Binder design against a TACK group resolvase/invertase-type recombinase

The target is a resolvase/invertase-type recombinase catalytic domain-containing protein from the TACK group.

Target sequence: MDKFMDTKVPLCFKRHKGENPYICPSFMESKGFEILSMKLKPAVAYLRVSTGEQTVENQRIAIEEWAHRNGYLVLRYYEDEAISGRVPALKRPGFRKLIEDAASLKPKPVATIVYELSRLGRNFYETLEAVRVLETLETPVISISPKESFLQSLDPSIRKLILAIFSWAAERERELLSQRTKEGMRRVKLEGRRVGRPRKPVDKKTVLRYLKKGLTMSAIAKIMGVSPKTIKRRLKEWDINPWEYRWKLSKT

Starting binder sequence: MKKVYRIDLRINGIDITLYAEILATTDDFLFVKVVLKSPRGNFFPINSKYAVLKEDIVSIEEQ

Predicted starting complex, target first:
């Protein structure tokens, strides 16, 4: 704790009038320190936990440590839970907030850091859509996954060209899939749909017999293997009030 | 676990909030180790270390 207080920290000479004093870079590197300043590259981070994976905290730890080593300052972390995987990326609350903030944060972030590209989308097209949006916001995605690290070394112009080509191809493929779905739905509509979901059979005489015996609708439902709502629905369809039915029997 | 501080900074007119353990001080610098705050409020120290200029510090609050 007090080791730094007992050891003189070497200071470098000021380079220009008005600059803050510096600690010597070799000392900082040997102890693993970075100076917290606006010379760090500002970024945002996006986190999504898929079902059965580690907590979002593990992704935050990995991203923060990567950012520290690579000279980035993460201004904010945006999180979505695993069940949001059914929701398109652009409609997820955490990702939506990231997009809104990327336009207004100061300093303006220069990157969006993710644990891996699959956190952005459920499939290839959703991932490309998210990457394209982030590129348009001038916060291109950085993946900290070792298998995806080559993306950071691409020439920015080449990366933009590659993303533009993939975005066009993905949009074209989406249009073709949409056309096939509409044609398939049109055939289904023309052929008609005659089969509704069968209702569970509930014998009227049996239900009425149990009502005569004083059983509750919950008990009748349990005996007959249906939900209490099913019993209530059937009684309404038969125009039978279970209270009146019991009342009439008790008078007779 | 060491005490966790919320450190509010203003650098070039920009406000930054940092959670950290304080490791040491000098005349001009506060040496800190970053702590991440989970959405549930739990604190997780990590191996990211910063030297923070004391003149940039607006406030420090123990958590």
């Amino acid at each position: 704790m007090d080791k730094f207080m007992d050891t003189k920290v070497p200071l470098c000479f000021k380079r220009h009038k008005g600059e803050n004093p510096y600690i010597c870079p070799s000392f900082m590197e040997s102890k693993g320190f970075e100076i917290l300043s606006m010379k760090l590259k500002p970024a945002v981070a996006y986190l999504r936990v898929s079902t059965g994976e580690q907590t979002v905290e593990n992704q935050r730890i990995a991203i923060e440590e990567w950012a520290h080593r690579n000279g980035y300052l993460v201004l904010r972390y945006y999180e979505d839970e695993a069940i949001s995987g059914r929701v398109p990326a652009l409609k997820r609350p955490g990702f939506r907030k990231l997009i809104e903030d990327a336009a207004s944060l100061k300093p303006k972030p220069v990157a969006t850091i993710v644990y891996e590209l699959s956190r952005l989308g459920r499939n290839f097209y959703e991932t490309l859509e998210a990457v394209r949006v982030l590129e348009t916001l001038e916060t291109p995605v950085i993946s900290i996954s070792p298998k995806e690290s080559f993306l950071q070394s691409l020439d920015p112009s080449i990366r933009k060209l590659i993303l533009a080509i993939f975005s066009w191809a993905a949009e074209r493929e989406r249009e073709l899939l949409s056309q096939r779905t509409k044609e398939g739905m049109r055939r289904v509509k023309l052929e008609g749909r005659r089969v509704g979901r069968p209702r569970k059979p509930v014998d009227k005489k049996t239900v009425l017999r149990y009502l005569k015996k004083g059983l509750t609708m919950s008990a009748i439902a349990k005996i007959m293997g249906v939900s209490p709502k099913t019993i209530k629905r059937r009684l309404k369809e038969w125009d039978i009030n279970p209270w009146e039915y019991r009342w009439k029997l008790s008078k007779t | 676990m060491k005490k966790v501080y919320r450190i509010d900074l203003r650098i070039n007119g920009i406000d930054i909030t940092l959670y950290a353990e304080i490791l040491a001080t000098t005349d001009d610098f506060l040496f800190v180790k970053v702590v991440l705050k989970s959405p549930r409020g739990n604190f997780f120290p990590i191996n990211s270390k910063y030297a923070v200029l004391k003149e940039d510090i607006v406030s420090i609050e123990e958590q």

All structures and binding effects described here are predicted by computation and have not been measured.

Mutant 1. L23V with A51N ranks far worse than the template, meaning the best binder so far, here the starting design. In the template, binder Leu23 rests on target Phe33, while binder Ala51 fits against target Met28 and Ile35 and forms backbone hydrogen bonds with target Glu34 and Leu36. The mutant has no reliable modelled placement. Asparagine may crowd this strand pairing and valine may fall short of Phe33, but the two effects cannot be separated.

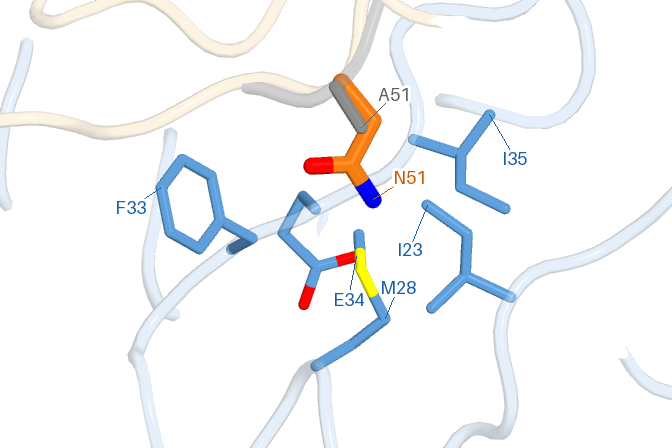
A51N overlaid on the template's pose near target Met28, Phe33, Glu34 and Ile35, with the old side chain gray, the new one orange and target residues blue. Each close-up shows one of several predicted models, with close polar atoms joined by dashes; only those that persist from model to model count as bonds in the text.

Mutant 2. V34R is expected to be a stronger binder. Binder Val34 only grazes target Glu64, whereas arginine forms a salt bridge with it and a hydrogen bond to the backbone of target Val74. Binder Ser48 also gains a hydrogen bond to Glu64, and some packing shifts elsewhere. A long, positive side chain appears to reach polar partners that valine cannot use. This mutant becomes the template.

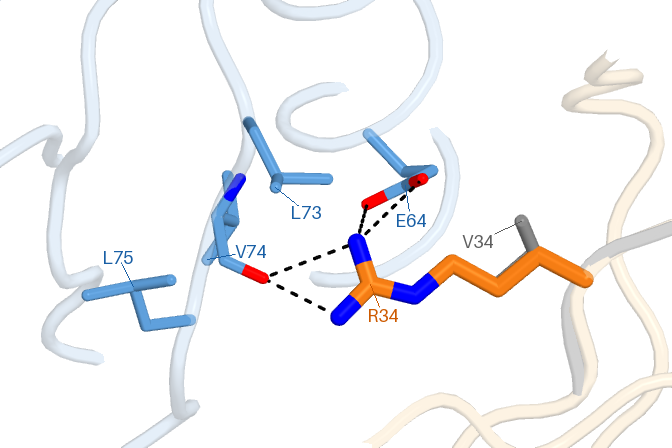
V34R, with the old binder overlaid on the new pose, beside target Glu64, Leu73, Val74 and Leu75.

Mutant 3. With A51F, predicted affinity is much lower. The model finds no dependable bound arrangement to replace the one in which binder Ala51 sits against target Met28 and Ile35. A phenyl ring probably cannot fit there while the two backbones stay close enough to pair. Ala51 is kept.

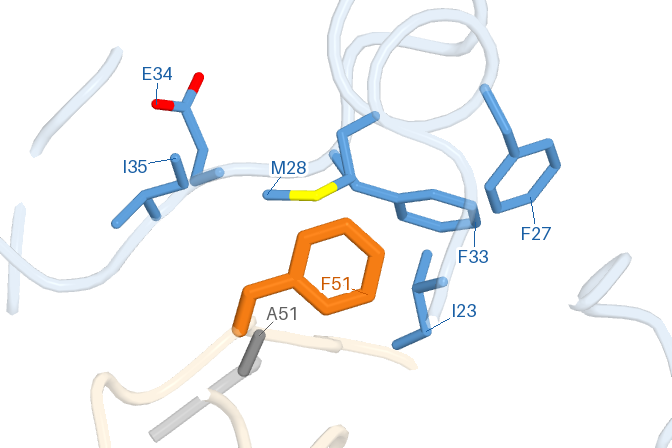
A51F among target Phe27, Met28, Phe33, Glu34 and Ile35.

Mutant 4. I14L ranks about level with the template. Either side chain, on the binder's second strand, lies against target Met38 and Pro107. The two are equal in size and similarly hydrophobic, so moving the branch point seems to matter little. The template is unchanged.

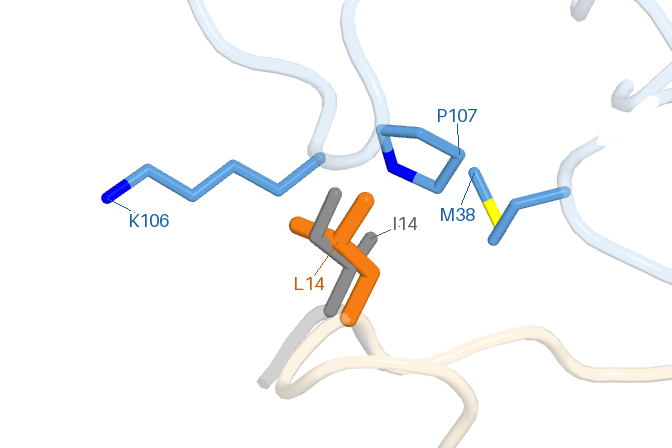
I14L next to target Met38, Lys106 and Pro107.

Mutant 5. The pair N12D and A24I is computed to be favorable. Binder loop residue 12 touches target Met38 as either asparagine or aspartate. Binder Ala24 only skims target Phe4, Met5, Thr7 and Val9, while isoleucine settles onto Val9, although binder Ile22 loses contact with Phe4. Better hydrophobic packing is a plausible explanation, but the added negative charge could also contribute, and neither mutation is tested alone. Both enter the template.

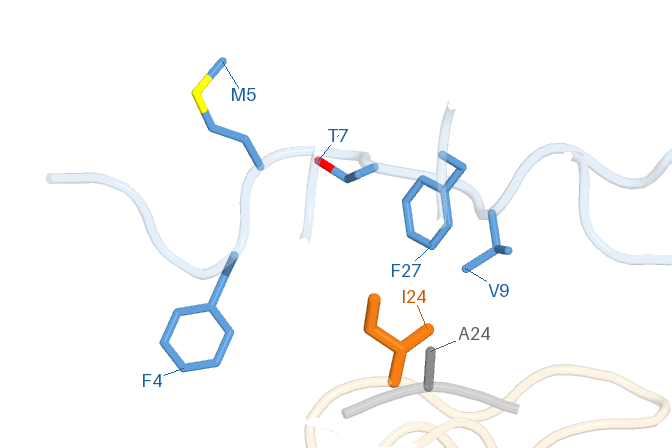
A24I near target Phe4, Met5, Thr7 and Val9.

Mutant 6. S48A is expected to be a weaker binder. Ser48, on the binder's fifth strand, hydrogen bonds to target Glu64 and lies against both that residue and target His68. Alanine retains only the His68 contact. The missing hydroxyl is the likely cause, and serine stays.

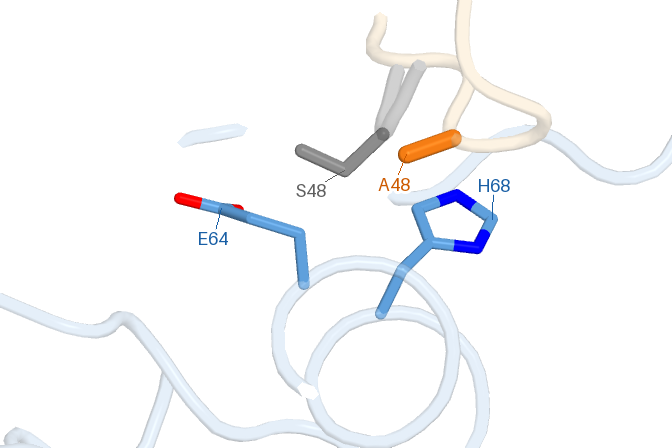
S48A beside target Glu64 and His68.

Mutant 7. Combining K2Y and Y50W gives much lower predicted affinity. Binder residue 2 has no consistent contact before or after. Binder Tyr50 nestles among target Glu34, Leu36 and His68; tryptophan keeps the first two, hydrogen bonds to His68 and reaches target Leu73. However, the binder shifts, and its Arg34, Leu9 and Leu36 lose their links to target Val74, Leu36 and Tyr77, respectively. The larger ring may displace the binder, though K2Y cannot be excluded as a cause. Neither is retained.

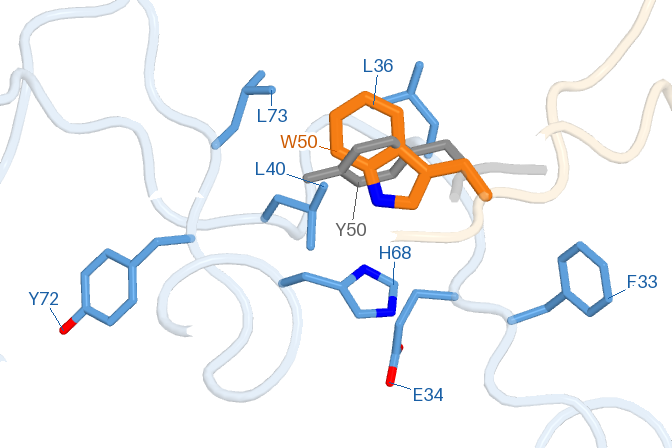
Y50W among target Glu34, Leu36, His68 and Leu73.

Mutant 8. D28Y with R34H ranks far worse. In the template, binder loop residue Asp28 only brushes target Pro21, while binder Arg34 engages target Glu64 and Val74. The mutant cannot be positioned with confidence. Histidine is shorter than arginine and mostly uncharged, so it would probably lose those interactions, but the new tyrosine may share responsibility. The template stands.

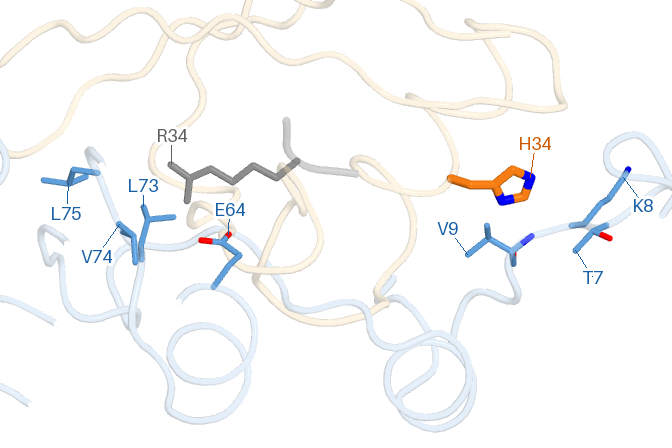
R34H overlaid on the template's pose near target Glu64, Leu73, Val74 and Leu75.

Mutant 9. V52R is computed to be strongly unfavorable. Like binder Val52, arginine leans on target Leu36, and it adds a hydrogen bond to that residue's backbone. Some packing appears elsewhere, but the backbone hydrogen bond between binder Lys49 and target His68 disappears. The contacts do not readily explain so large a drop; valine may simply suit a strand beside a leucine better than a flexible, charged residue does. Val52 remains.

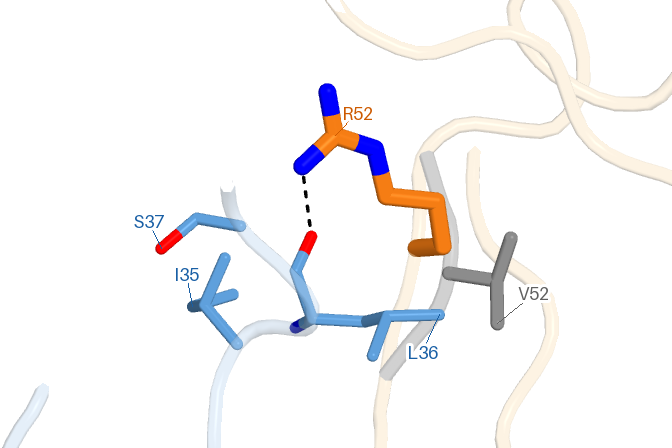
V52R alongside target Ile35, Leu36 and Ser37.

Mutant 10. For I16Y, predicted affinity is lower. Binder Ile16 lightly touches target Met38, Leu73 and Pro107, and tyrosine makes firmer contact with Leu73. Yet the same three links lost in mutant 7 vanish, including the hydrogen bond from binder Arg34 to target Val74, while binder Leu36 takes up contacts with target Ile61 and Glu64. The ring seems to gain local packing at the expense of the surrounding fit, and it is not adopted.

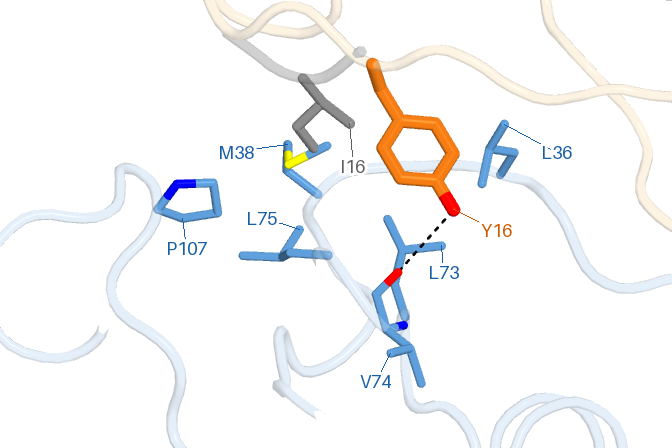
I16Y near target Met38, Leu73, Val74 and Pro107.

Mutant 11. L9I leaves predicted affinity essentially unchanged. Both residues, on the binder's first strand, meet target Leu36, which also picks up a contact from binder Leu18 in the mutant. Either branched hydrophobic side chain appears adequate, and the template keeps leucine.

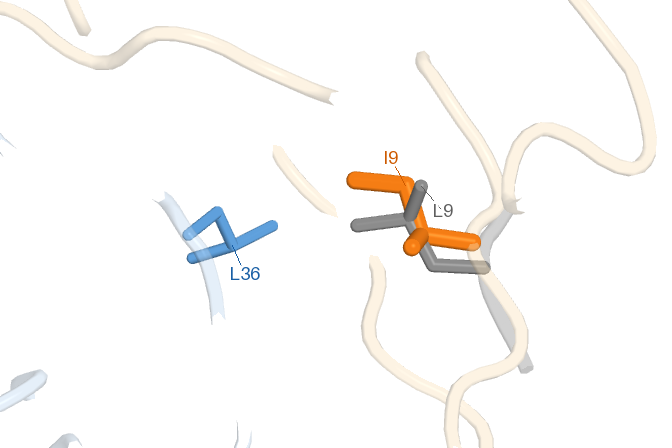
L9I against target Leu36.

Mutant 12. Y50M is expected to be a much weaker binder. Binder Tyr50 spans target Glu34, Leu36 and His68, and with methionine no convincing complex emerges. A flexible chain presumably cannot replace the broad, rigid ring. Together with mutant 7, this suggests a site that favors tyrosine's particular size and shape. Tyr50 is kept.

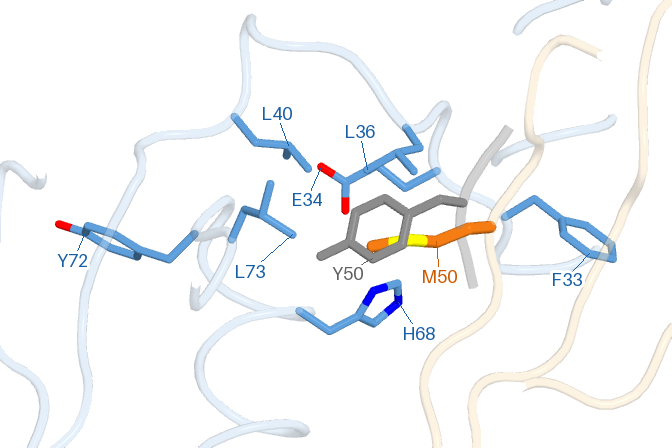
Y50M among target Glu34, Leu36, His68 and Leu73.

Mutant 13. F31Y ranks about the same as the template. Phe31, on the binder's third strand, contacts target Val9, Ile23, Phe27 and Phe33, whereas tyrosine contacts Met28 and Phe33. Neighboring binder residues also give up some packing. The contacts do not show why these losses cost so little, though the retained aromatic contact with Phe33 may help. Phenylalanine stays.

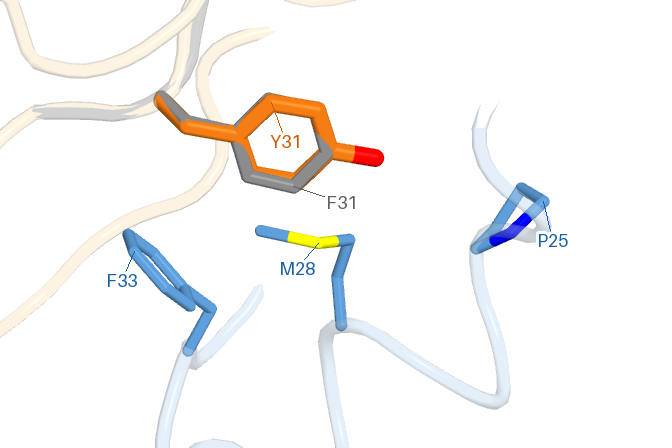
F31Y, with the old binder overlaid on the new pose, near target Pro25, Met28 and Phe33.

Mutant 14. With I14F, predicted affinity is higher. Phenylalanine keeps the contacts of binder Ile14 with target Met38 and Pro107 and extends to target Lys106, while binder Ile16 now rests on Met38. Since leucine makes no appreciable difference here, the gain probably comes from the ring's greater reach and surface. This mutant becomes the template.

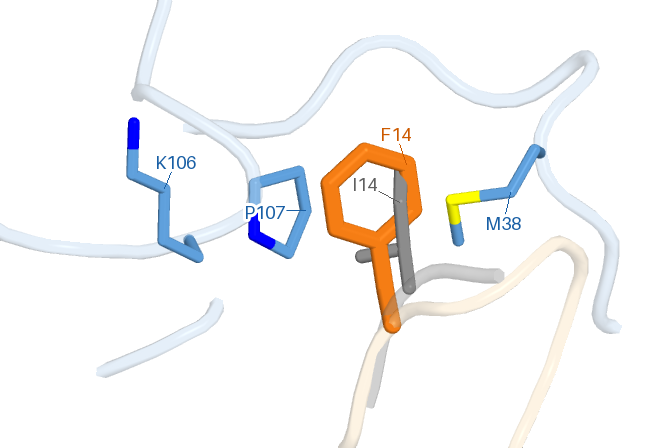
I14F next to target Met38, Lys106 and Pro107.

Mutant 15. T25S with S48A is computed to be strongly unfavorable. Binder Thr25 sits against target Met5, but serine only skims target Phe4 and Thr7. Binder Ala48 again lacks the hydrogen bond to target Glu64. Despite new contacts elsewhere, binder Ile16, Arg34 and Leu36 lose their links to target Met38, Val74 and Tyr77, respectively. The drop exceeds that of S48A alone, so T25S may add to it, although the templates differ. Neither mutation is kept.

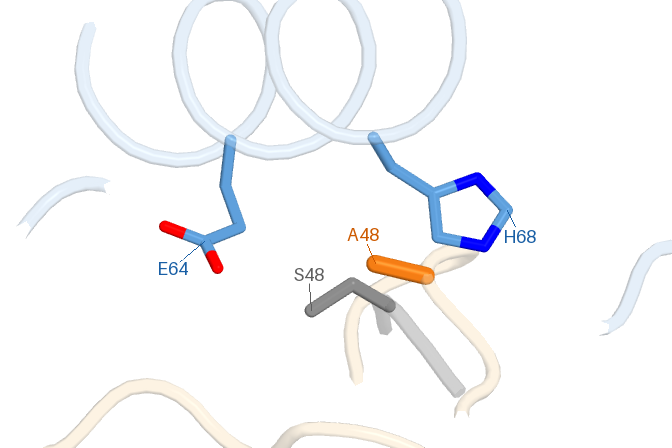
S48A beside target Glu64 and His68.

The best design overall is mutant 14, which carries N12D, I14F, A24I and V34R. It ranks far better than the starting design, and its interface is predicted with confidence.

Final binder sequence: MKKVYRIDLRIDGFDITLYAEILITTDDFLFVKRVLKSPRGNFFPINSKYAVLKEDIVSIEEQ

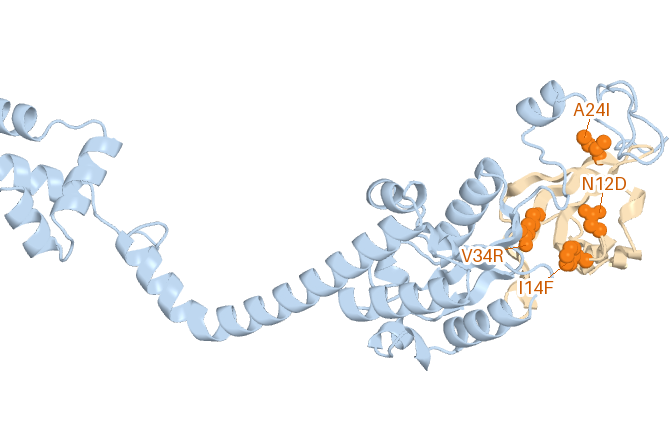
The final complex, with the target pale blue, the binder pale orange and side chains that differ from the start shown as orange spheres.

The predictions favor a binder whose fifth strand pairs, through the backbones of Lys49 and Ala51, with target Glu34 and Leu36. Along that strand they prefer a small alanine at position 51, tyrosine at 50 and valine at 52. Target Glu64 is best served by two polar binder residues, Ser48 and Arg34, the latter also reaching the backbone of target Val74.

Hydrophobic packing supplies much of the rest. The models favor phenylalanine at binder position 14, over target Met38, Lys106 and Pro107, and accept either phenylalanine or tyrosine at 31, against target Phe33. Leucine and isoleucine both serve at binder position 9. Binder Ile24, on target Phe4 and Val9, is supported only in combination with Asp12.

The predictions argue against bulk at binder position 51, methionine at 50, arginine at 52, tyrosine at 16 and removal of the Ser48 hydroxyl. Tryptophan at 50 and histidine at 34 are also suspect, though each is tested only alongside another mutation. New local contacts are a poor guide on their own, since several mutants gain them yet rank worse as established ones, notably binder Arg34 with target Val74, are lost.